Side-chain swaps in a minibinder against a nucleotidyltransferase domain protein

The target was a polymerase beta nucleotidyltransferase domain-containing protein from the Parcubacteria group.

Target sequence: MFAEEMKLKIAEIAEKHGLDLVVLFGSSARGTHRAGSDIDIAVFSKHLADISLVAEEIASAIGRNDVEVADLSHASSYLMRAVAEDGIVLFESQNDFFEEWKIYARNVWFDTARLRARQKHALKSWARNYETKNA

Starting binder sequence: SPAAKKIRRMMNSIDEAVGEGASDDEITELILNLMEELGKVGDSLADLKKAALKALAKIIRDNLKD

Predicted structure:
């Protein structure tokens, strides 16, 4: 999916904006969906100033107008897990940056397990009440 | 409308995830995102919101296990 020339352009964009990671994720990375699916890109930087400009430049570099860019420095534990499980590295500022980031993402996932259980329980409680009230 | 199109797309994504056997964690995240968007809609989309909430309650009952 990503030719060598596209990866070189992505590297230039990453260096310009101080990105440490650019990762393809979602259905495009899994190879499971084509029709109507956006291309999901995740980026990481300590000091990202303009995610909209980054998204615009990445879309131009790959010749698509259906690119969604997510900022990993402000991502939910769910988004971090999705990127860690399915992600394909397009750029990393140092060898093994993504592997180290995945270790961090796993630790966040373990640390948030109690919160996620409470969210699921709240949804189940809401659904029971909704069906009782509207039955 | 753009809001209605977004809501329908998000409902389809949840249905796809369920059909593909997604984990409870993945389904929970998708549902929470849609509920946040439904909280933003005004009265012009009240029928769509009602239909979406009814569908979400069923999905939660049928798919999210303890």
């Amino acid at each position: 999916m990503f030719a060598e020339e596209m990866k070189l352009k992505i590297a230039e964009i990453a260096e310009k904006h101080g990105l440490d990671l650019v990762v393809l994720f979602g259905s495009s990375a899994r190879g499971t969906h084509r029709a109507g699916s956006d291309i999901d890109i995740a980026v990481f930087s300590k000091h990202l100033a303009d995610i909209s400009l980054v998204a615009e430049e990445i879309a131009s570099a790959i010749g698509r107008n259906d690119v969604e860019v997510a900022d990993l420095s402000h991502a939910s534990s769910y988004l971090m897990r999705a990127v860690a499980e399915d992600g394909i590295v397009l750029f990393e500022s140092q060898n093994d940056f993504f592997e180290e980031w995945k270790i961090y993402a796993r630790n966040v996932w373990f640390d948030t397990a109690r919160l996620r259980a409470r969210q699921k329980h709240a949804l189940k409680s809401w659904a029971r009440n909704y069906e009782t009230k509207n039955a | 409308s753009p809001a209605a199109k977004k809501i329908r797309r998000m409902m389809n994504s949840i249905d796809e995830a369920v059909g593909e056997g997604a984990s409870d964690d993945e389904i929970t995240e998708l549902i929470l995102n849609l509920m946040e968007e439904l909280g933003k809609v005004g009265d012009s989309l009240a029928d769509l919101k009602k239909a979406a909430l009814k569908a979400l309650a069923k999905i939660i009952r049928d798919n999210l296990k303890d």

All structures and outcomes described here were computed, and none was measured.

Round 1 made the swap R9K in the binder's first helix, where the arginine had no lasting contact with the target. Predicted affinity stayed about level, and the starting design remained the parent sequence. The lysine formed salt bridges with target D38 and E68, but these may have earned little more than it cost to strip water from the charged groups.

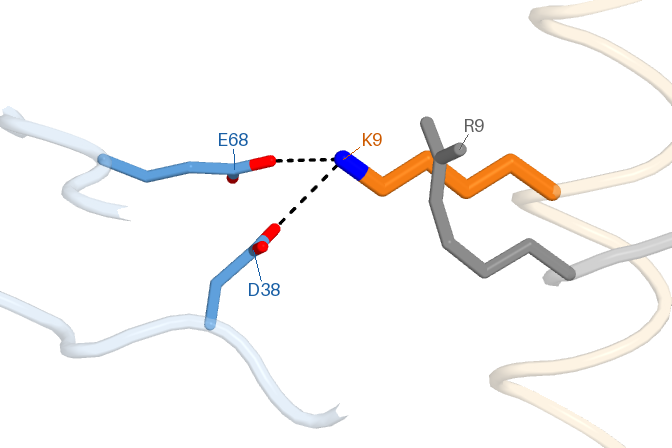
R9K beside target D38 and E68, with the old side chain in gray, the new one in orange and target residues in blue. In every panel, a dashed line is a polar contact in that particular model; the text goes by what most predictions agree on, which may be fewer bonds.

Round 2 tried L53V/L56M in the third helix. Both leucines lay against target W126, and binder L53 also met target Y130. The pair was computed to be neutral and was not kept. Valine and methionine held the same aromatic partners, which suggests that this patch could accept some variation in hydrophobic shape.

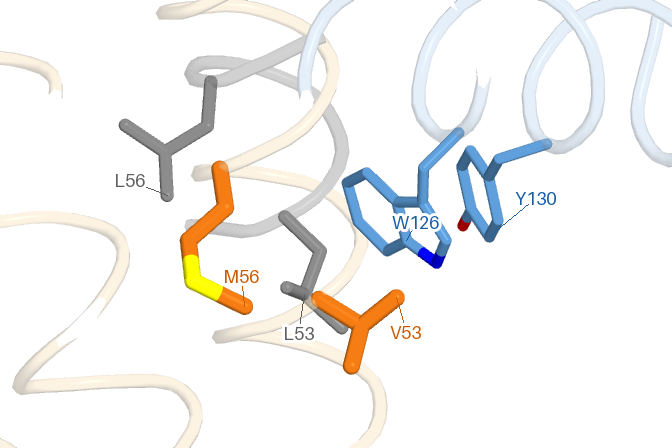
L53V/L56M with target W126 and Y130.

Round 3 combined R9K/D25F. Binder R9 had no steady partner, while D25, on the second helix, touched target Y78 and W109 and formed a salt bridge with target R116. The variant was predicted to bind better and became the parent sequence. The lysine again paired with target D38 and E68, and the phenylalanine settled among target Y78, R81, A82, E85 and W109. Binder G19 and E20 also gained hydrogen bonds to target R34 and S27, respectively. Since R9K alone had been neutral, D25F probably made the difference, a ring suiting this aromatic site better than a carboxylate.

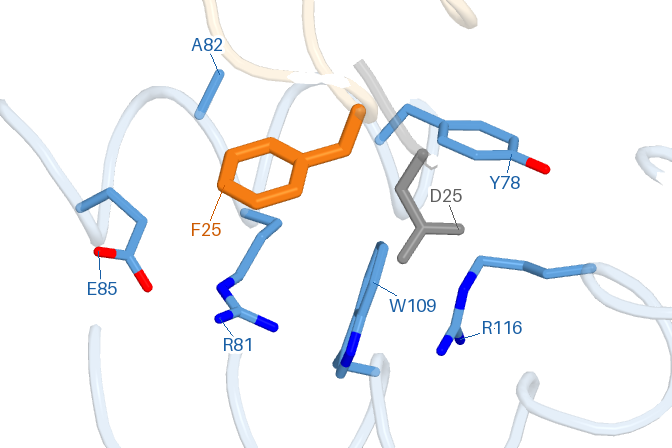
D25F among target Y78, R81, A82, E85, W109 and R116.

In round 4, L56I replaced a leucine that rested on target W126. The modelled interaction got weaker, so the swap was dropped. Isoleucine still reached the tryptophan, and the local contacts did not explain the loss. Its branch next to the backbone may have fitted the helix less well than leucine or the methionine tried earlier.

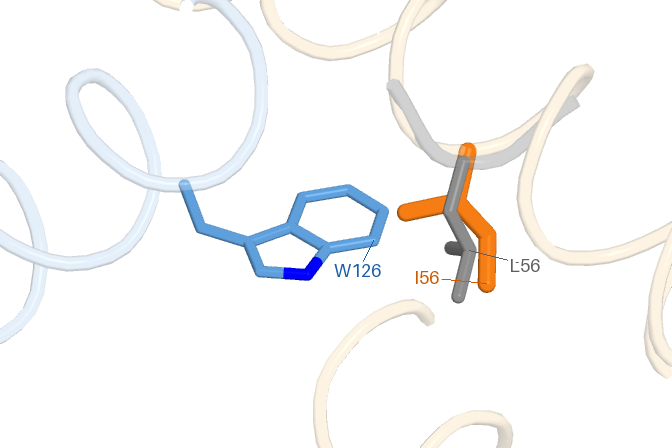
L56I next to target W126.

Round 5 introduced A22Q/I60V. Binder A22, in a loop, only grazed target R30, whereas binder I60 sat against target L123, K124, W126 and A127. Predicted affinity fell, and the parent sequence stood. The glutamine remained peripheral, the valine no longer reached target W126, and binder G19 and E20 lost the hydrogen bonds gained in round 3. Either thinner packing or a disturbance near the loop could have been responsible.

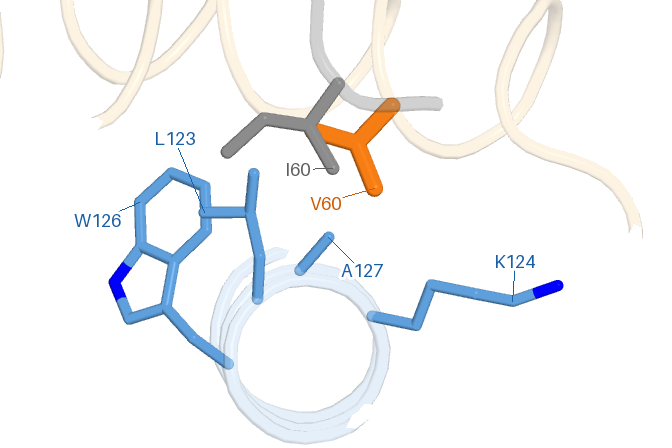
I60V with target L123, K124, W126 and A127.

Round 6 tested F25K/L53V, changing the ring lodged by target Y78 and W109 and the leucine on target W126 and Y130. This was predicted to diminish binding greatly, and neither swap was retained. The binder could not be placed reliably, so there were no new contacts to read. L53V had been tolerated alongside L56M, which made a charge in the aromatic site the likelier cause, although F25K was never tested alone.

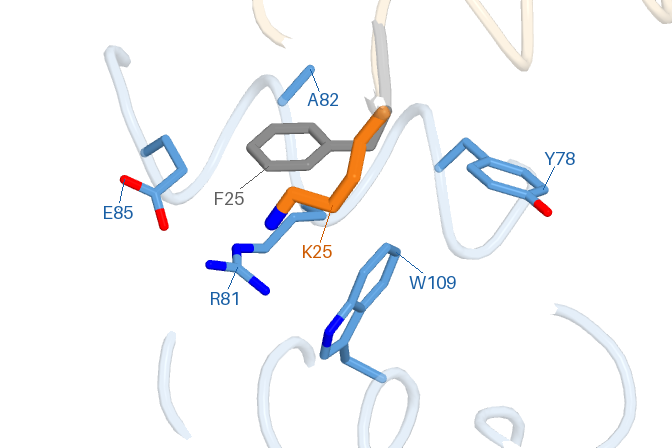
F25K, overlaid on the parent's pose, with target Y78, R81, A82, E85 and W109.

Round 7 brought K54E/L64P. Binder K54 just brushed target Y130, and L64, in the binder's tail, touched target L123. Predicted binding was essentially unchanged, and the pair was set aside. The glutamate lay against target Y130, while the proline met target K120 and made a backbone hydrogen bond to target K124. Binder D66 lost its salt bridge to that same K124, so gains and losses may have cancelled.

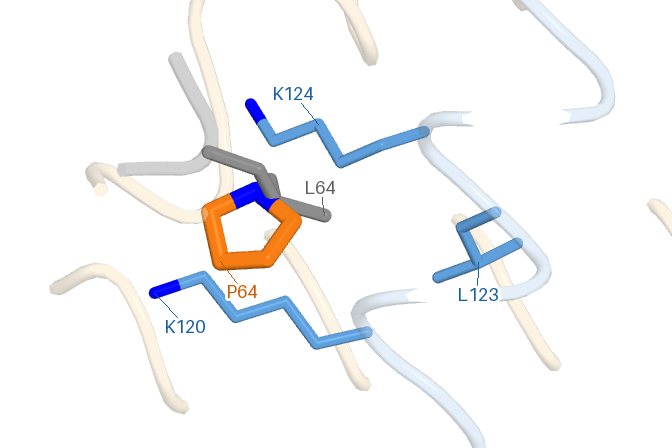
L64P near target K120, L123 and K124.

In round 8, A57K/I60L altered neighboring turns of the third helix. The alanine had fitted against target W126, A127, Y130 and E131, and the isoleucine against target L123, K124, W126 and A127. The combination was computed to be strongly unfavorable and was discarded. No trustworthy arrangement of the complex emerged. A long, charged lysine plausibly lacked room where a methyl group had been, but the leucine's different shape could also have mattered.

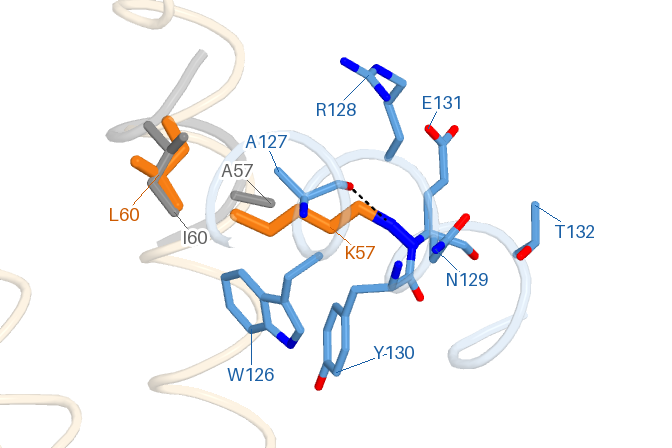
A57K/I60L beside the target stretch from W126 to T132.

Round 9 paired K54D/L56I, at the lysine skimming target Y130 and the leucine on target W126. The variant was predicted to bind worse and went no further. The aspartate touched and hydrogen-bonded to target Y130, and the isoleucine stayed on the tryptophan. L56I had already lowered predicted affinity by itself, so it could account for this result, with the new hydrogen bond apparently unable to compensate.

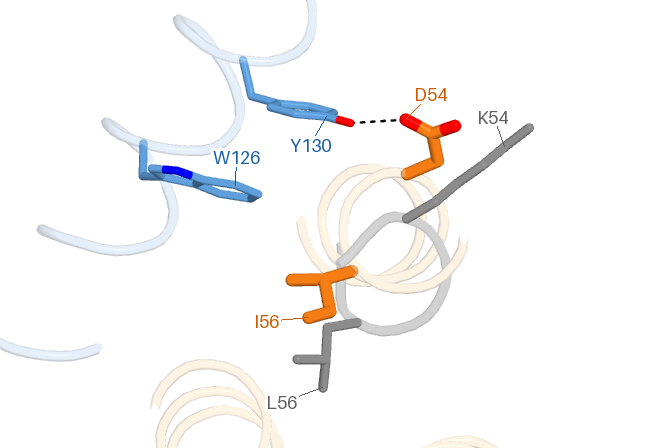
K54D/L56I with target W126 and Y130.

Round 10, F25Y, added a hydroxyl to the ring that contacted target Y78, R81, A82, E85 and W109. The modelled interaction was about as strong as before, and phenylalanine stayed. Tyrosine kept both aromatic neighbors and hydrogen-bonded to target R81, but gave up target A82 and E85. The ring itself seemed to be what counted here.

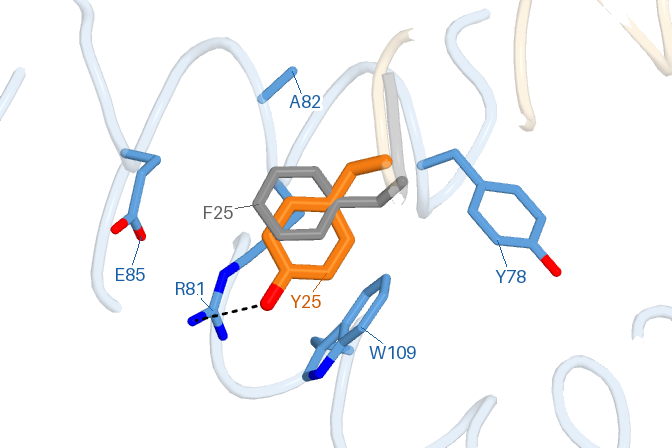
F25Y among target Y78, R81, A82, E85 and W109.

Round 11 made L32M/D66N. Binder L32 contacted target Y78 and L123, and the binder's terminal D66 formed a salt bridge with target K124. Predicted affinity fell, so the parent sequence was retained. Methionine exchanged target L123 for Q119, asparagine only skirted target K120 and K124, and binder E20 lost its hold on target S27 and T32. The missing hydrophobic contact and the missing charge pair were both reasonable suspects.

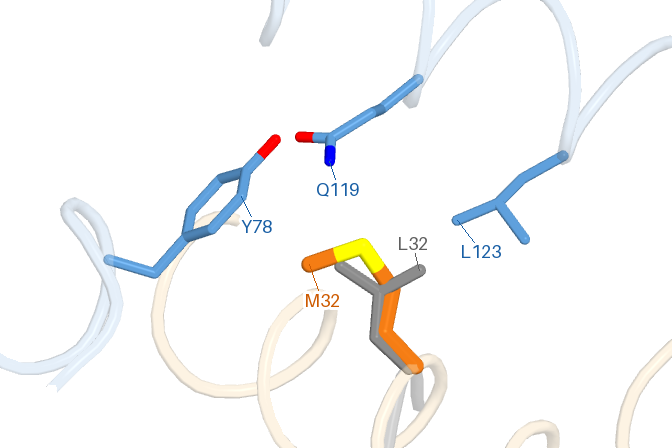
L32M with target Y78, Q119 and L123.

Round 12 tried A57H, at the alanine surrounded by target W126, A127, Y130 and E131. The swap was computed to be unfavorable and was not adopted. Histidine kept those neighbors and added a hydrogen bond to target E131, yet binder L53 came away from target Y130, and binder I60 from target K124. The larger side chain probably wedged the helices apart, which would also fit the result with lysine in round 8.

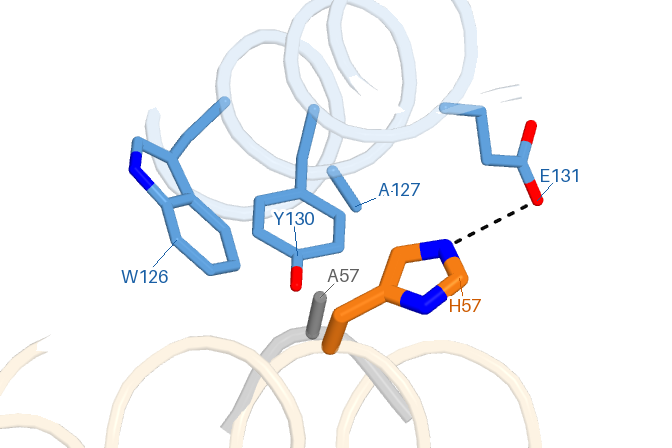
A57H against target W126, A127, Y130 and E131.

Round 13 introduced E20D/L32F. Binder E20 made side-chain and backbone hydrogen bonds involving target S27, T32, R34 and S37, while binder L32 lay on target Y78 and L123. The pair was predicted to diminish binding and was dropped. Aspartate, shorter by a methylene, held no lasting contact, and phenylalanine traded target Y78 for Q119. Loss of the polar network offered a likely explanation, though the effects of the two swaps could not be separated.

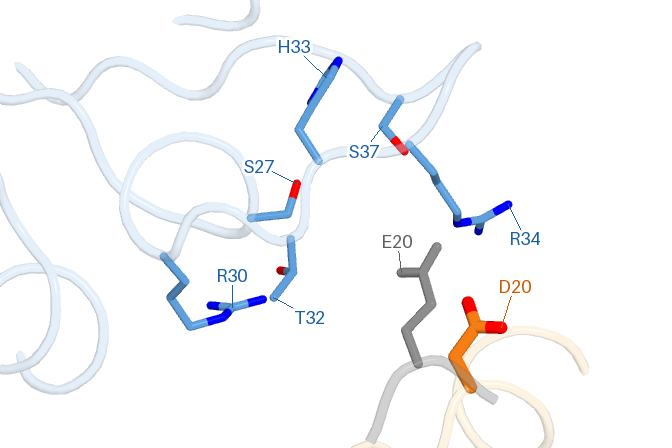
E20D with target S27, R30, T32, H33, R34 and S37.

In round 14, E20D/L56K changed the same hydrogen-bonding glutamate together with the leucine on target W126. Predicted affinity fell steeply, and the parent sequence stood. This time the aspartate touched target T32 and formed a salt bridge with target R34, without restoring the original network. The lysine lay along target W126, which binder M35 no longer reached. A charge in this hydrophobic cluster may have compounded the cost of the shorter acid.

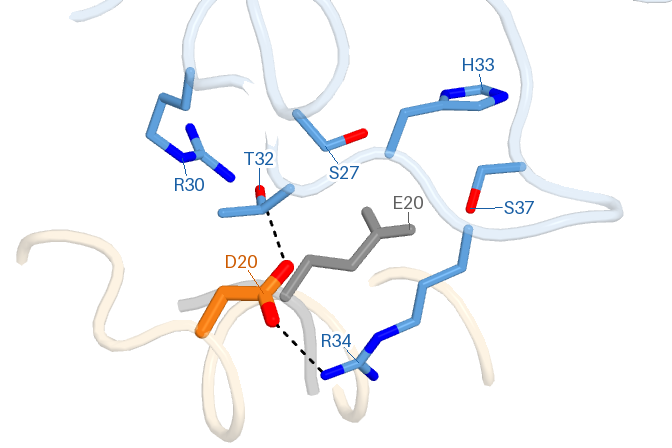
E20D beside target S27, R30, T32, H33, R34 and S37.

Round 15 tested K9H/T28H. The lysine had paired with target D38 and E68, and the threonine had leaned on target Y78. There was little change in predicted binding, and neither histidine was carried forward. Binder H9 replaced the salt bridges with hydrogen bonds, while binder H28 hydrogen-bonded to target Y78 and reached target K120 and L123. Binder F25 lost contact with target Y78, so the additions may simply have been offset.

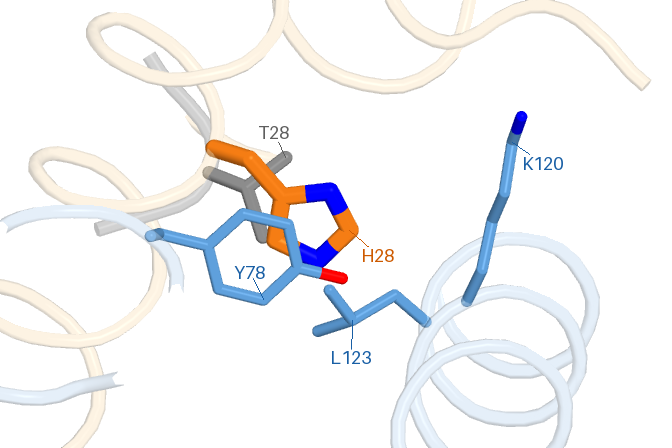
T28H with target Y78, K120 and L123.

Round 16 made D24E, lengthening a second-helix aspartate that had no persistent target contact in the parent sequence. The swap was predicted to boost binding and was kept. Glutamate formed a salt bridge with target K120. With aspartate, that bridge had come and gone between variants, so the extra methylene probably let the charges meet more easily.

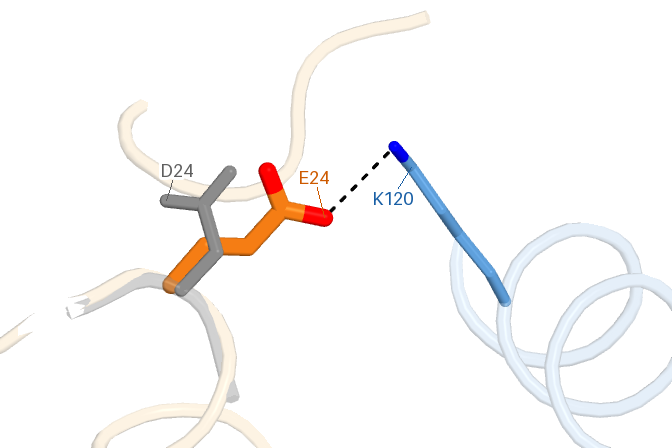
D24E next to target K120.

Round 17 applied T28I/E29G to this new parent sequence. Binder T28 touched target Y78, and binder E29 hydrogen-bonded to target S76 and rested on target L79. The modelled interaction got stronger, and both swaps were carried forward. Isoleucine spanned target Y78 and K120, while glycine made only glancing contact with the tyrosine. Binder L32 regained target Q119, and binder E26 was no longer close to the like-charged target D40. Better hydrophobic packing and less crowding or repulsion could each have contributed.

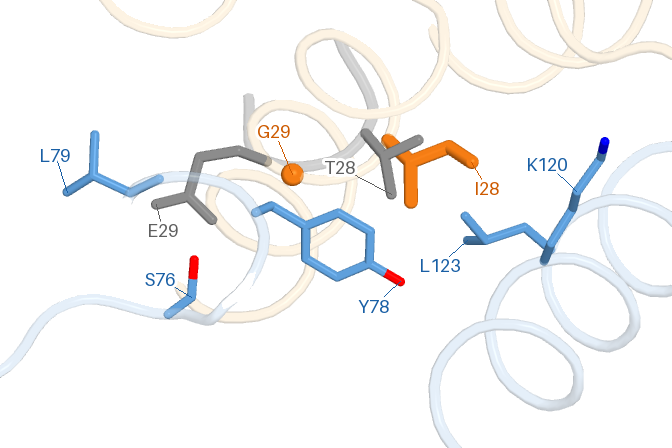
T28I/E29G with target S76, Y78, L79, K120 and L123.

Round 18 tried E16R/A55K. Binder E16 lay against target S37, and binder A55 had no regular partner. Predicted affinity hardly moved, leaving the parent sequence as it was. Arginine kept the serine contact and added a hydrogen bond to the backbone of target G36, while lysine stayed out of the interface. A bond to a loop, in competition with water, may have been worth little.

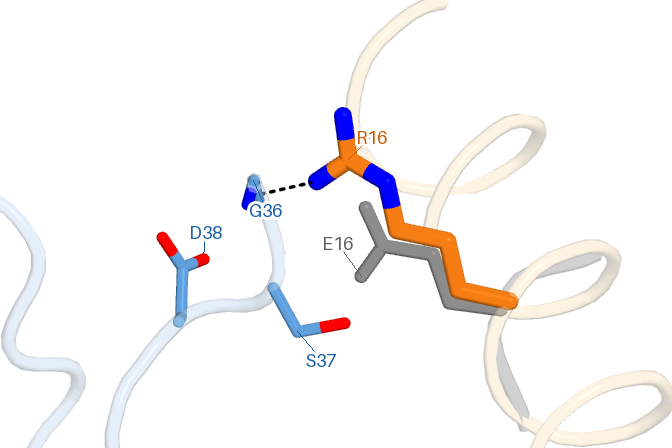
E16R near target G36, S37 and D38.

The best design was the one from round 17, carrying R9K/D24E/D25F/T28I/E29G. It was predicted to bind far better than the starting design, and its interface was modelled with confidence.

Final binder sequence: SPAAKKIRKMMNSIDEAVGEGASEFEIIGLILNLMEELGKVGDSLADLKKAALKALAKIIRDNLKD

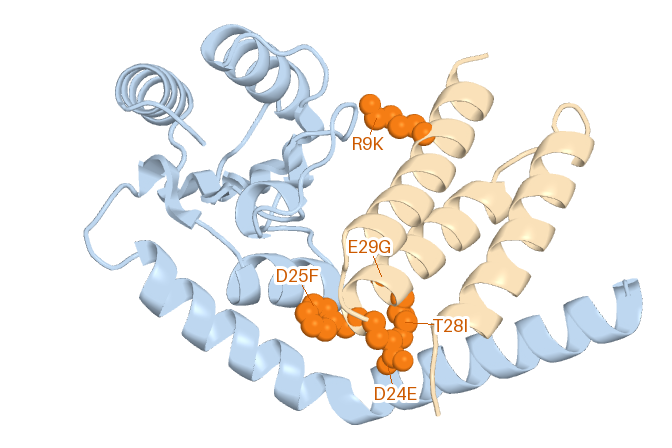
The whole final complex, with the target in pale blue, the binder in pale orange and the side chains that differ from the start as orange spheres.

Taken together, the predictions favored a binder that covered two hydrophobic areas of the target. Around target Y78 and W109, they preferred an aromatic ring at binder position 25, either phenylalanine or tyrosine, supported by binder L32 and by I28 and G29, which were tested only as a pair. Along the target helix bearing L123, W126 and Y130, the packing came from binder I31, M35, L53, L56, A57 and I60. Shape appeared to matter there: alanine was favored at 57, leucine or possibly methionine at 56, and neither variant that replaced isoleucine at 60 matched its parent.

Around these areas, the predictions favored acids long enough to reach their partners, with binder E20 engaging target S27 and the loop from T32 to S37, and binder E24 pairing with target K120. Salt bridges from binder R61 to target E131 and from binder D66 to target K124 also remained in the best design, while binder positions 9, 16 and 55 seemed permissive. The changes to avoid, by these predictions, were bulk at binder position 57 and isoleucine at 56, and, on the less direct evidence of paired swaps, lysine at 25 or 56 and a shorter acid at 20. An added hydrogen bond was seldom enough to raise predicted affinity, especially when existing packing was lost with it.